# Mutating a minibinder against a Rap1a immunity protein

The target was a Rap1a immunity protein domain-containing protein from Alphaproteobacteria.

Target sequence, possibly one domain of the protein: MRSVLIAAIATAGITGAAQADNYKAMDLMSPCQEADNSARWGEAAETECEQYINGFVAALKATGNAGAGSMICPPEQNTPDEVRWAFMRWVHQDFSPRREMHASEALMETMKEAFPCN

Starting minibinder: SEEEFYKEHFERIAKRFLSNKDASKLTFEEFLDLVGIYYLLKKLGEKFPEIKEIAEELKKIYEELLKKFKKEKQ

The predicted pose of the binder on its target:
Amino acid sequence: MRSVLIAAIATAGITGAAQADNYKAMDLMSPCQEADNSARWGEAAETECEQYINGFVAALKATGNAGAGSMICPPEQNTPDEVRWAFMRWVHQDFSPRREMHASEALMETMKEAFPCN
Amino acid sequence: SEEEFYKEHFERIAKRFLSNKDASKLTFEEFLDLVGIYYLLKKLGEKFPEIKEIAEELKKIYEELLKKFKKEKQ
């Protein structure tokens, strides 16, 4: 229990691998920053950011949760880039709790705030 | 390597979804997590054949859930 408290504080960004069940907002942030601080965040990380966002947006559209008549109107051009920047801004507005959210939940809140219909 | 780290991480997540034979019990939020992971694994499968196989299995679950959540919305 003591190691859990220390690990949760010190490894909050790493626990995704240990828990394996969730892809958190911070796990998406790293590839989406075009991180060039390590090989894992280079071109492959940029591509992974785009694929996650493309999947998320495609699922919203296909299920009728995005587009005209819904609450979310994703950008029609440069979709992954626009969503990426809005996502990064949204998480940084309240970084400590937001980075621990599921990536899909953080993206949903991002879309509601940045890309409302109306 | 860091790529091997992410391969192991996403492989473990994908296998949990693949072991769930009752995909109809997944919530919409769990579906959105699956779709994002599927797109990631599909891309990683270009480098790692065992990931490609996992992504193809996950694709089957994705397509089933997509039909479910399209009907529930309508």

Every structure and outcome here was a computational prediction, not a laboratory measurement.

## Step 1: p.Val35Gln

With p.Val35Gln in the binder's second helix, predicted affinity fell relative to the starting design. Valine had rested against the target's Gly55 and Ala59. Glutamine reached the same residues, but the binder moved and its Lys70 lost the target's Ala62. A glycine and alanine surface offers a polar amide little to pair with, which probably made glutamine a poor fit.

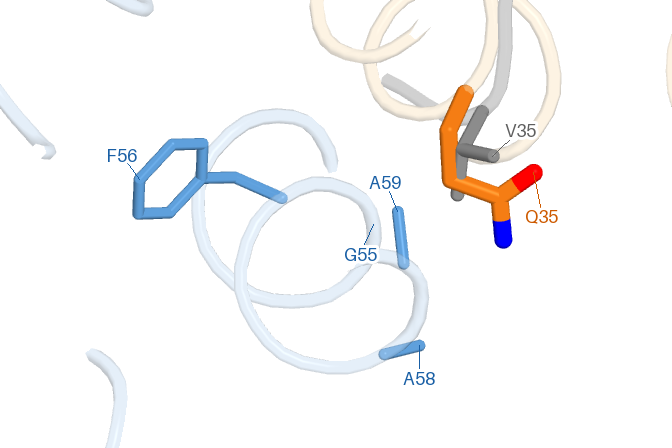
Binder p.Val35Gln near target Gly55 and Ala59, with the old side chain in gray, the new one in orange and target residues in blue. Here and below, any dashes link polar atoms that lie close in one sampled model; some don't hold up in repeat predictions, and the text doesn't count them.

## Step 2: p.Tyr39His

Predicted binding was weaker with p.Tyr39His, one turn further along. Tyrosine had stretched across Gln51, Asn54 and Gly55 on a target helix. Histidine kept only Gly55, and the binder repositioned. The smaller, more polar ring apparently covered this surface less well.

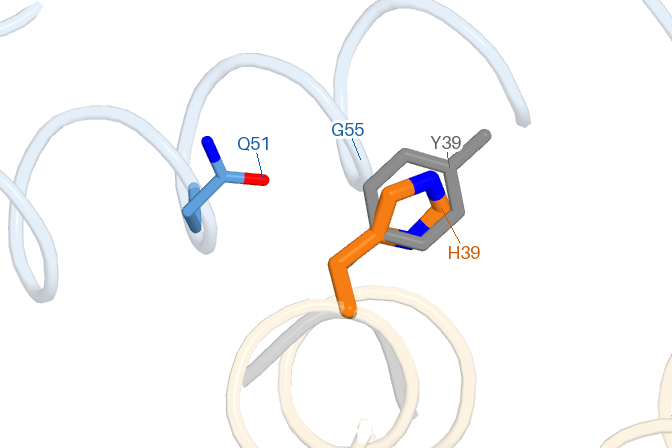
Binder p.Tyr39His with target Gln51 and Gly55, the old binder overlaid on the new pose.

## Step 3: p.Glu2Arg and p.Gly36Leu

Together, p.Glu2Arg and p.Gly36Leu underperformed in silico. Glu2, in the binder's first helix, had grazed the target's Arg40, while Gly36, in the second, had just reached the target's Tyr52. The variant could not be placed reliably. Charge repulsion at position 2 or crowding at position 36 could have been responsible.

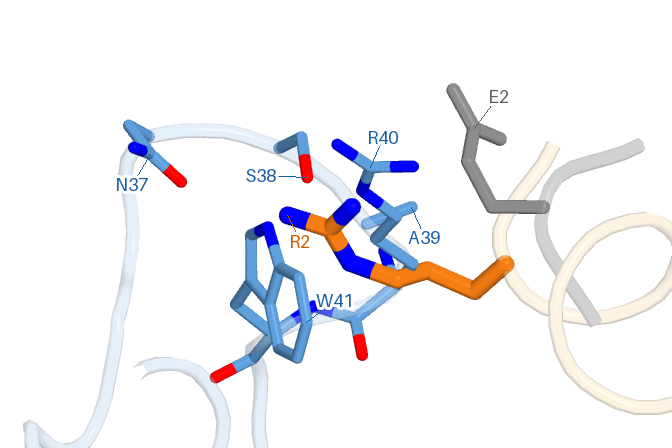
Binder p.Glu2Arg near target Arg40 and Trp41, the variant overlaid on the earlier design's pose.

## Step 4: p.Phe28Met

The predicted effect of p.Phe28Met was negative. Early in the binder's second helix, phenylalanine had lain against the target's Leu60, Thr63 and Asn65. Methionine retained only Thr63 as the binding position changed. Both side chains are hydrophobic, so the broad, rigid shape of the ring was probably what mattered.

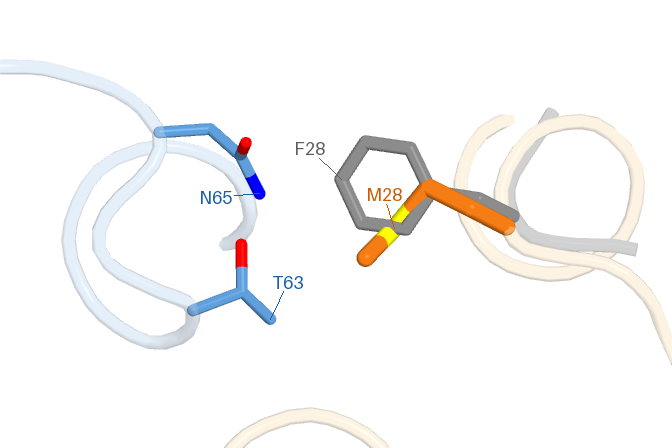
Binder p.Phe28Met with target Thr63 and Asn65, the old binder overlaid on the new pose.

## Step 5: p.His9Phe and p.Arg16Leu

Combining p.His9Phe and p.Arg16Leu in the first helix reduced predicted binding. The binder's His9 had only brushed the target's Tyr23, and Arg16 had lacked a consistent partner. In a shifted arrangement, Phe9 met the target's Glu48 and Leu16 met Tyr23, while the binder's Arg12 formed a salt bridge with Glu48. These added contacts did not explain the decline.

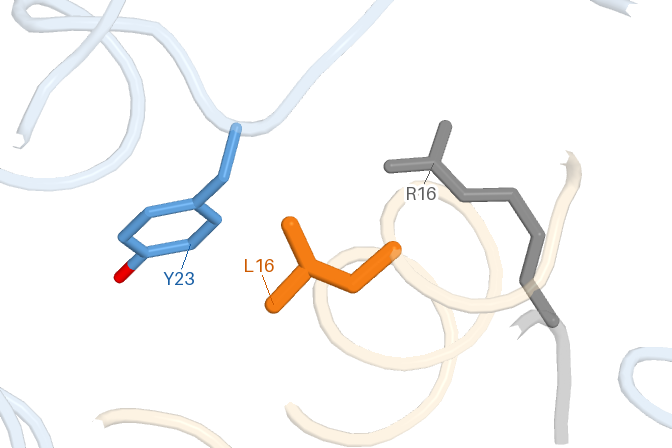
Binder p.Arg16Leu with target Tyr23, the old binder overlaid on the new pose.

## Step 6: p.Ile13Leu and p.Phe31Gly

Predicted affinity fell with p.Ile13Leu and p.Phe31Gly, and the complex became uncertain. The binder's Ile13 had made no lasting contact, whereas Phe31 had covered the target's Ala59. Glycine removes that cover and tends to destabilize helices, making it the likelier cause, though neither mutation was tested alone.

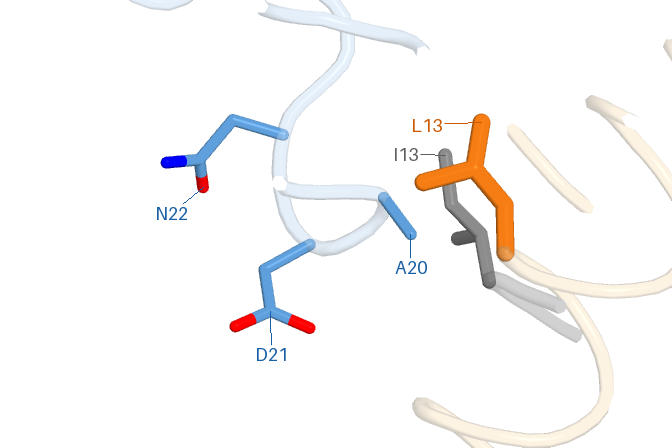
Binder p.Ile13Leu near target Ala20, Asp21 and Asn22, the variant overlaid on the earlier design's pose.

## Step 7: p.Tyr6Arg

With p.Tyr6Arg in the first helix, predicted affinity rose sharply, and the variant became the current lead. Tyrosine had only skimmed the target's Arg40 and Trp41. Arginine lay against the target's Trp41 and Glu48, formed a salt bridge with Glu48 and hydrogen-bonded to the backbone of Asp27. Its long stem and positive tip seemed well matched to a site combining an aromatic ring, an acid and accessible backbone.

The binder also resettled. Its Glu3, Ile13 and Asp33 gained contact with the target's Ala44, Tyr23 and His102, respectively, while its Phe28 left the target's Leu60.

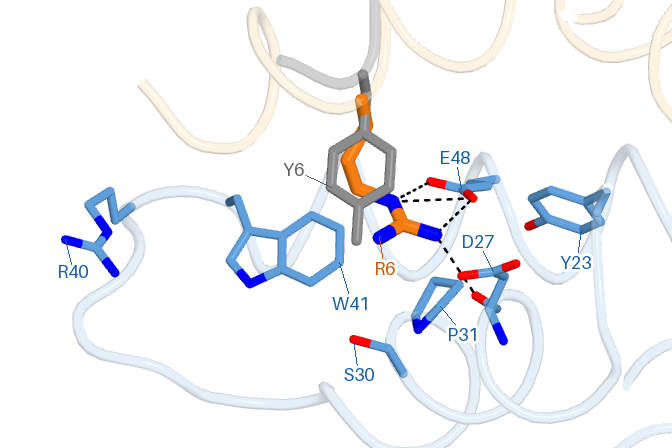
Binder p.Tyr6Arg with target Asp27, Arg40, Trp41 and Glu48.

## Step 8: p.His9Leu

Adding p.His9Leu to the current lead made predicted binding much weaker. In that lead, the binder's His9 had hydrogen-bonded to the backbone of the target's Asn22, something a leucine side chain cannot do. The binder adopted a different orientation, with Leu9 against the target's Ala44. The loss may have reflected this rearrangement more than the missing bond itself.

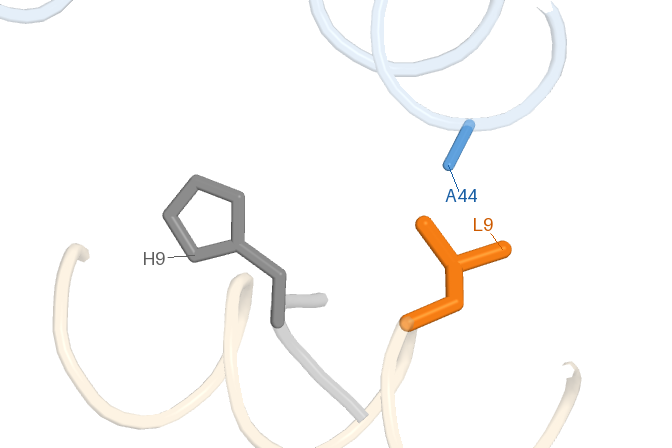
Binder p.His9Leu with target Ala44, the old binder overlaid on the new pose.

## Step 9: p.Asp33Tyr and p.Tyr39Thr

Predicted binding was essentially unchanged by p.Asp33Tyr and p.Tyr39Thr, so the current lead stayed. The binder's Asp33 had hydrogen-bonded to the target's His102 and Ser104. Tyr33 gave up those bonds, but touched the target's Asn22, Tyr23 and His102 and bonded to the Tyr23 backbone. Thr39 lost the target's Asn54 while keeping Gln51 and Gly55. Gains and losses may have canceled.

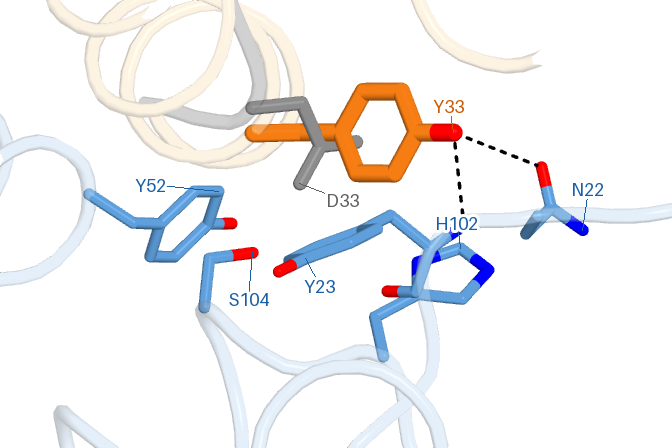
Binder p.Asp33Tyr with target Asn22, Tyr23, His102 and Ser104.

## Step 10: p.Glu29Leu

In silico, p.Glu29Leu underperformed the current lead. This second-helix glutamate had sat at the fringe of the target's Ser104. Leu29 hydrogen-bonded to Ser104 through its own backbone and leaned on the target's Glu105. However, the binder moved: its Arg6 lost the bond to target Asp27, its Ile13 left target Asp21, and its Asp33 no longer nestled against target His102. Those losses probably outweighed fresh hydrophobic contacts with the target's Phe56, Ala59 and Leu60.

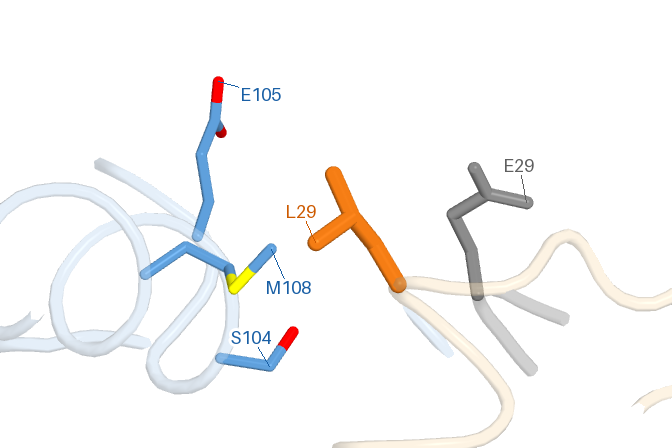
Binder p.Glu29Leu with target Ser104, Glu105 and Met108.

## Step 11: p.Gly36Val and p.Tyr39Leu

The predicted effect of p.Gly36Val with p.Tyr39Leu was strongly negative, and no dependable arrangement emerged. The binder's Gly36 had sat near the target's Tyr52, and Tyr39 had spanned the target's Gln51, Asn54 and Gly55. As in step 3, a side chain at position 36 accompanied an uncertain complex. That suggested limited room, although both variants carried another mutation.

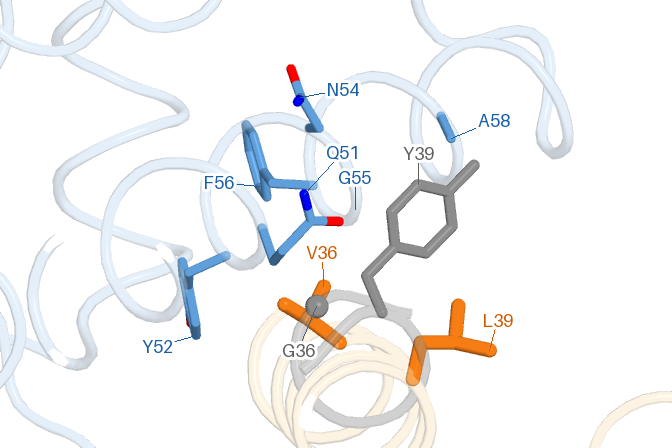
Binder p.Gly36Val and p.Tyr39Leu with target Gln51, Tyr52, Asn54 and Gly55.

## Step 12: p.Lys43Arg

Predicted binding was reduced by p.Lys43Arg, late in the second helix. Arginine kept lysine's positive charge and its contacts with the target's Thr47 and Gln51, so nothing local explained the result. Further away, the binder's Leu32 gained the target's Phe56, but its Arg6 lost the hydrogen bond to target Asp27, a possible contributor.

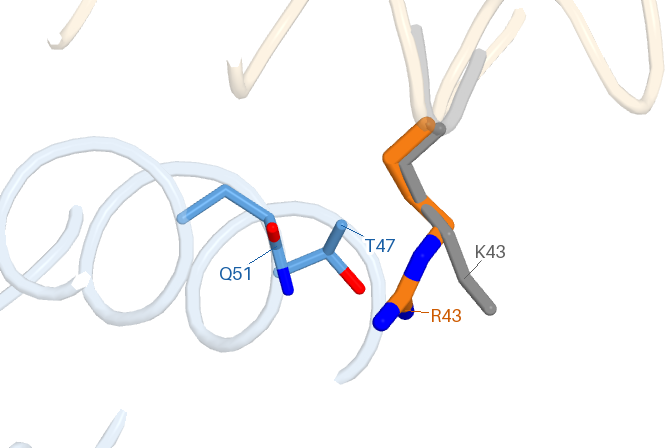
Binder p.Lys43Arg with target Thr47 and Gln51, the old binder overlaid on the new pose.

## Step 13: p.His9Leu and p.Arg16Glu

With p.His9Leu and p.Arg16Glu, predicted binding was stronger, and both mutations joined p.Tyr6Arg in the current lead. The binder's His9 and Arg16 had hydrogen-bonded to the target backbone at Asn22 and Asp21, respectively. Both bonds disappeared. Leu9 settled against the target's Tyr23, a suitable aromatic partner for a hydrophobic side chain, and Glu16 found no regular partner.

The same leucine alone had greatly weakened predicted binding in step 8, so its effect depended on position 16. Glu16 perhaps favored the arrangement that put Leu9 on Tyr23, but the contacts did not show how, and p.Arg16Glu was never tested alone.

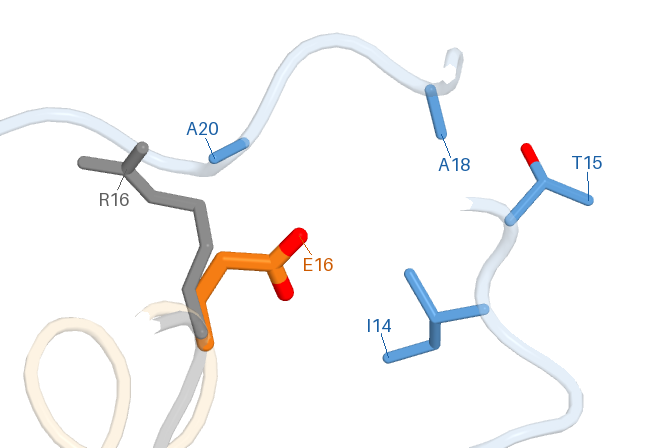
Binder p.Arg16Glu near target Ile14, Thr15, Ala18 and Ala20, the old binder overlaid on the new pose.

## Step 14: p.Glu29Leu and p.Leu44Met

Against the updated lead, p.Glu29Leu with p.Leu44Met lowered predicted affinity. Binder position 44 had no persistent target contact before or after. Leu29 again reached the target's Ser104 and Glu105, and the binder's Asp33 again lost its close fit against target His102. The recurrence hinted that leucine here disturbed the neighboring polar contacts.

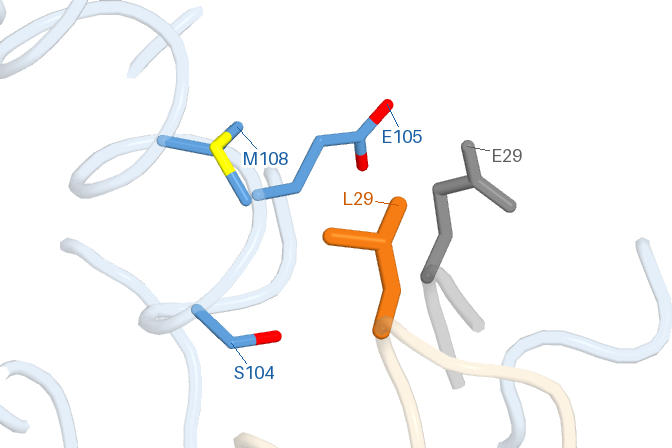
Binder p.Glu29Leu with target Ser104, Glu105 and Met108.

## Step 15: p.Lys43Arg

Retested on the current lead, p.Lys43Arg left predicted binding about the same and was not kept. Arginine again matched lysine's contacts with the target's Thr47 and Gln51. This time the binder's Arg6 held its bond to target Asp27, consistent with the earlier penalty arising away from position 43.

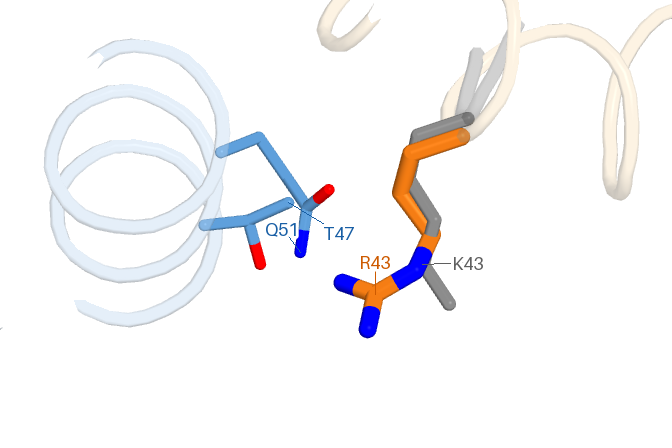
Binder p.Lys43Arg with target Thr47 and Gln51.

## Step 16: p.Arg6Leu and p.Asp33Leu

Predicted affinity fell steeply with p.Arg6Leu and p.Asp33Leu, and the binder's placement became unreliable. Leucine side chains could supply neither Arg6's polar links to the target's Asp27 and Glu48 nor Asp33's to the target's His102 and Ser104. Losing both anchors probably explained the drop, though their shares could not be separated.

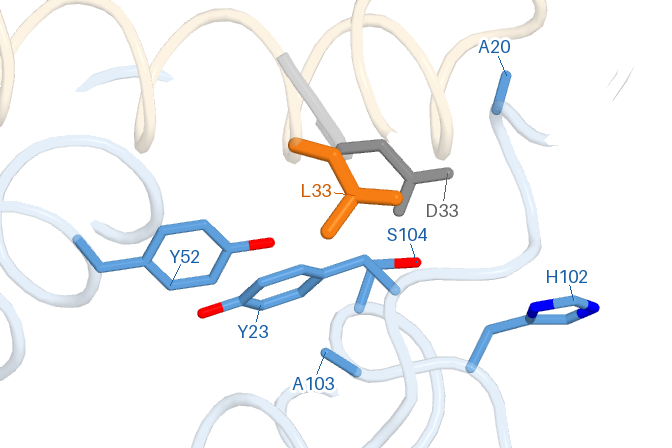
Binder p.Asp33Leu with target Tyr23, Tyr52, His102 and Ser104.

## Step 17: p.Ile13Gln and p.Leu40Ile

The predicted effect of p.Ile13Gln with p.Leu40Ile was neutral, and neither was carried forward. The binder's Ile13 had lain along the target loop from Asp21 to Tyr23, whereas Gln13 hydrogen-bonded to the Asp21 backbone. Ile40 kept the target's Glu48 and traded Gln51 for Tyr52, which the binder's Ile37 lost. These looked like roughly even exchanges.

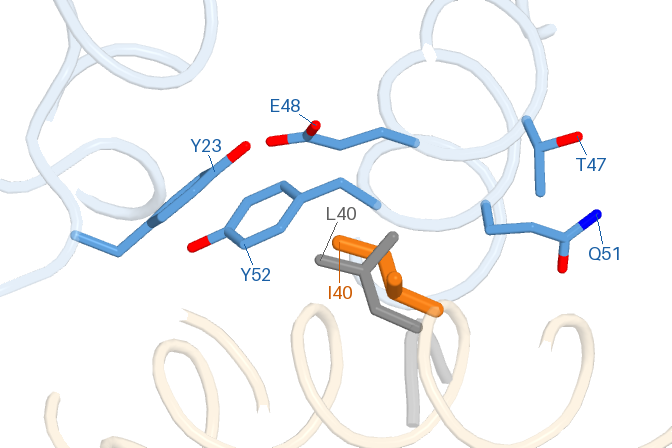
Binder p.Leu40Ile with target Glu48, Gln51 and Tyr52.

## Step 18: p.Val35Ala and p.Lys43Arg

Pairing p.Val35Ala with p.Lys43Arg left predicted affinity about level, and the current lead stood. Ala35 only grazed the target's Gly55 and Ala59, and Arg43 kept the target's Gln51 but lost Thr47. The binder's Phe28, Leu32 and Tyr39 gained the target's Leu60, Phe56 and Ala58, respectively. The smaller alanine may have let these neighbors approach and compensate.

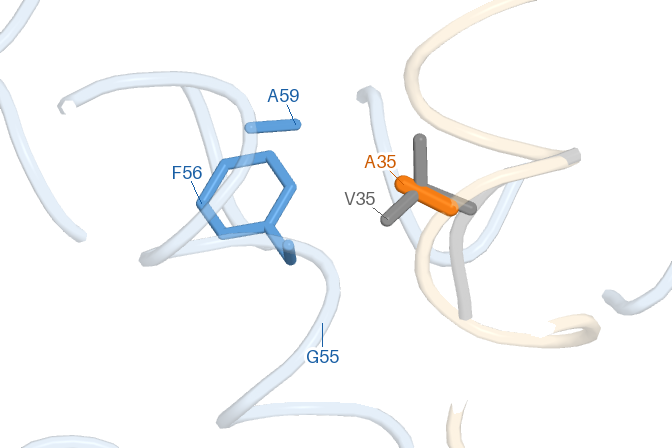
Binder p.Val35Ala with target Gly55, Phe56 and Ala59.

## Step 19: p.Arg6Lys and p.Ile54Lys

The combination of p.Arg6Lys and p.Ile54Lys underperformed by a wide margin in silico. Despite its positive charge, Lys6 kept none of arginine's contacts with the target's Asp27, Trp41 and Glu48. The binder shifted, pulling its Glu3 off target Ala44 and its Leu9 off target Tyr23. Arginine's flat tip, able to donate several hydrogen bonds, may have been essential. Binder position 54, in the third helix, stayed clear of the target, but lysine there could have disturbed the fold.

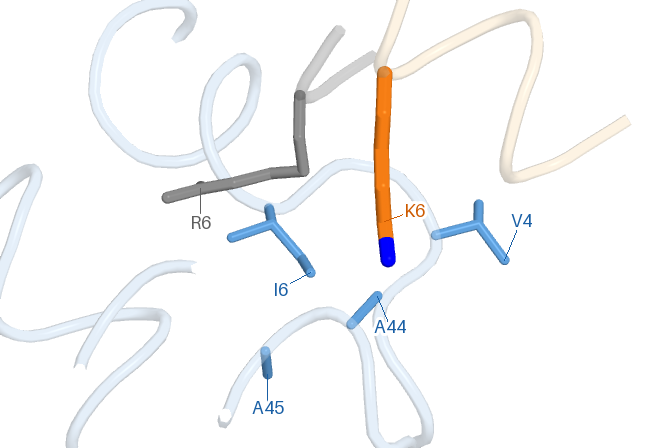
Binder p.Arg6Lys with target Val4, Ile6, Ala44 and Ala45, the old binder overlaid on the new pose.

## What this target wants from a binder

The best design came from step 13 and carried p.Tyr6Arg, p.His9Leu and p.Arg16Glu. Its predicted binding was much stronger than the starting design's, and its interface was modelled with confidence.

Final minibinder: SEEEFRKELFERIAKEFLSNKDASKLTFEEFLDLVGIYYLLKKLGEKFPEIKEIAEELKKIYEELLKKFKKEKQ

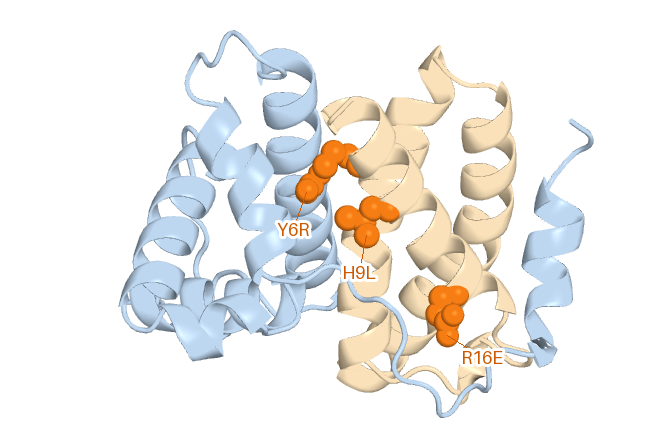
The final complex, with the target in pale blue, the binder in pale orange and side chains that differ from the start as orange spheres.

Above all, the predictions favored arginine at binder position 6, engaging the target's Asp27, Trp41 and Glu48. They also favored hydrophobic cover for the target's Tyr23, supplied by the binder's Leu9, Phe10, Ile13 and Ile37, although Leu9 helped only alongside Glu16. Nearby, the binder's Arg12 formed a salt bridge with the target's Asp21.

Along the binder's second helix, the predictions favored aromatic Phe28 and Phe31, hydrophobic Leu32 and a small nonpolar residue at 35, together covering the target from Gly55 to Asn65. Position 39 did best when it reached the target's Gln51, and lysine sufficed at 43. The binder's Asp33 provided hydrogen bonds to the target's His102 and Ser104, though tyrosine was tolerated there in a double mutant. From the third helix, Lys73 held the target's Thr63, Gly64 and Asn65.

The predictions disfavored methionine at binder position 28, leucine at 29, glutamine at 35 and histidine at 39. Paired mutations also argued, less firmly, against replacing Arg6, putting glycine at 31 or enlarging Gly36. New contacts were no guarantee of higher predicted affinity, especially when they came at the expense of existing polar anchors.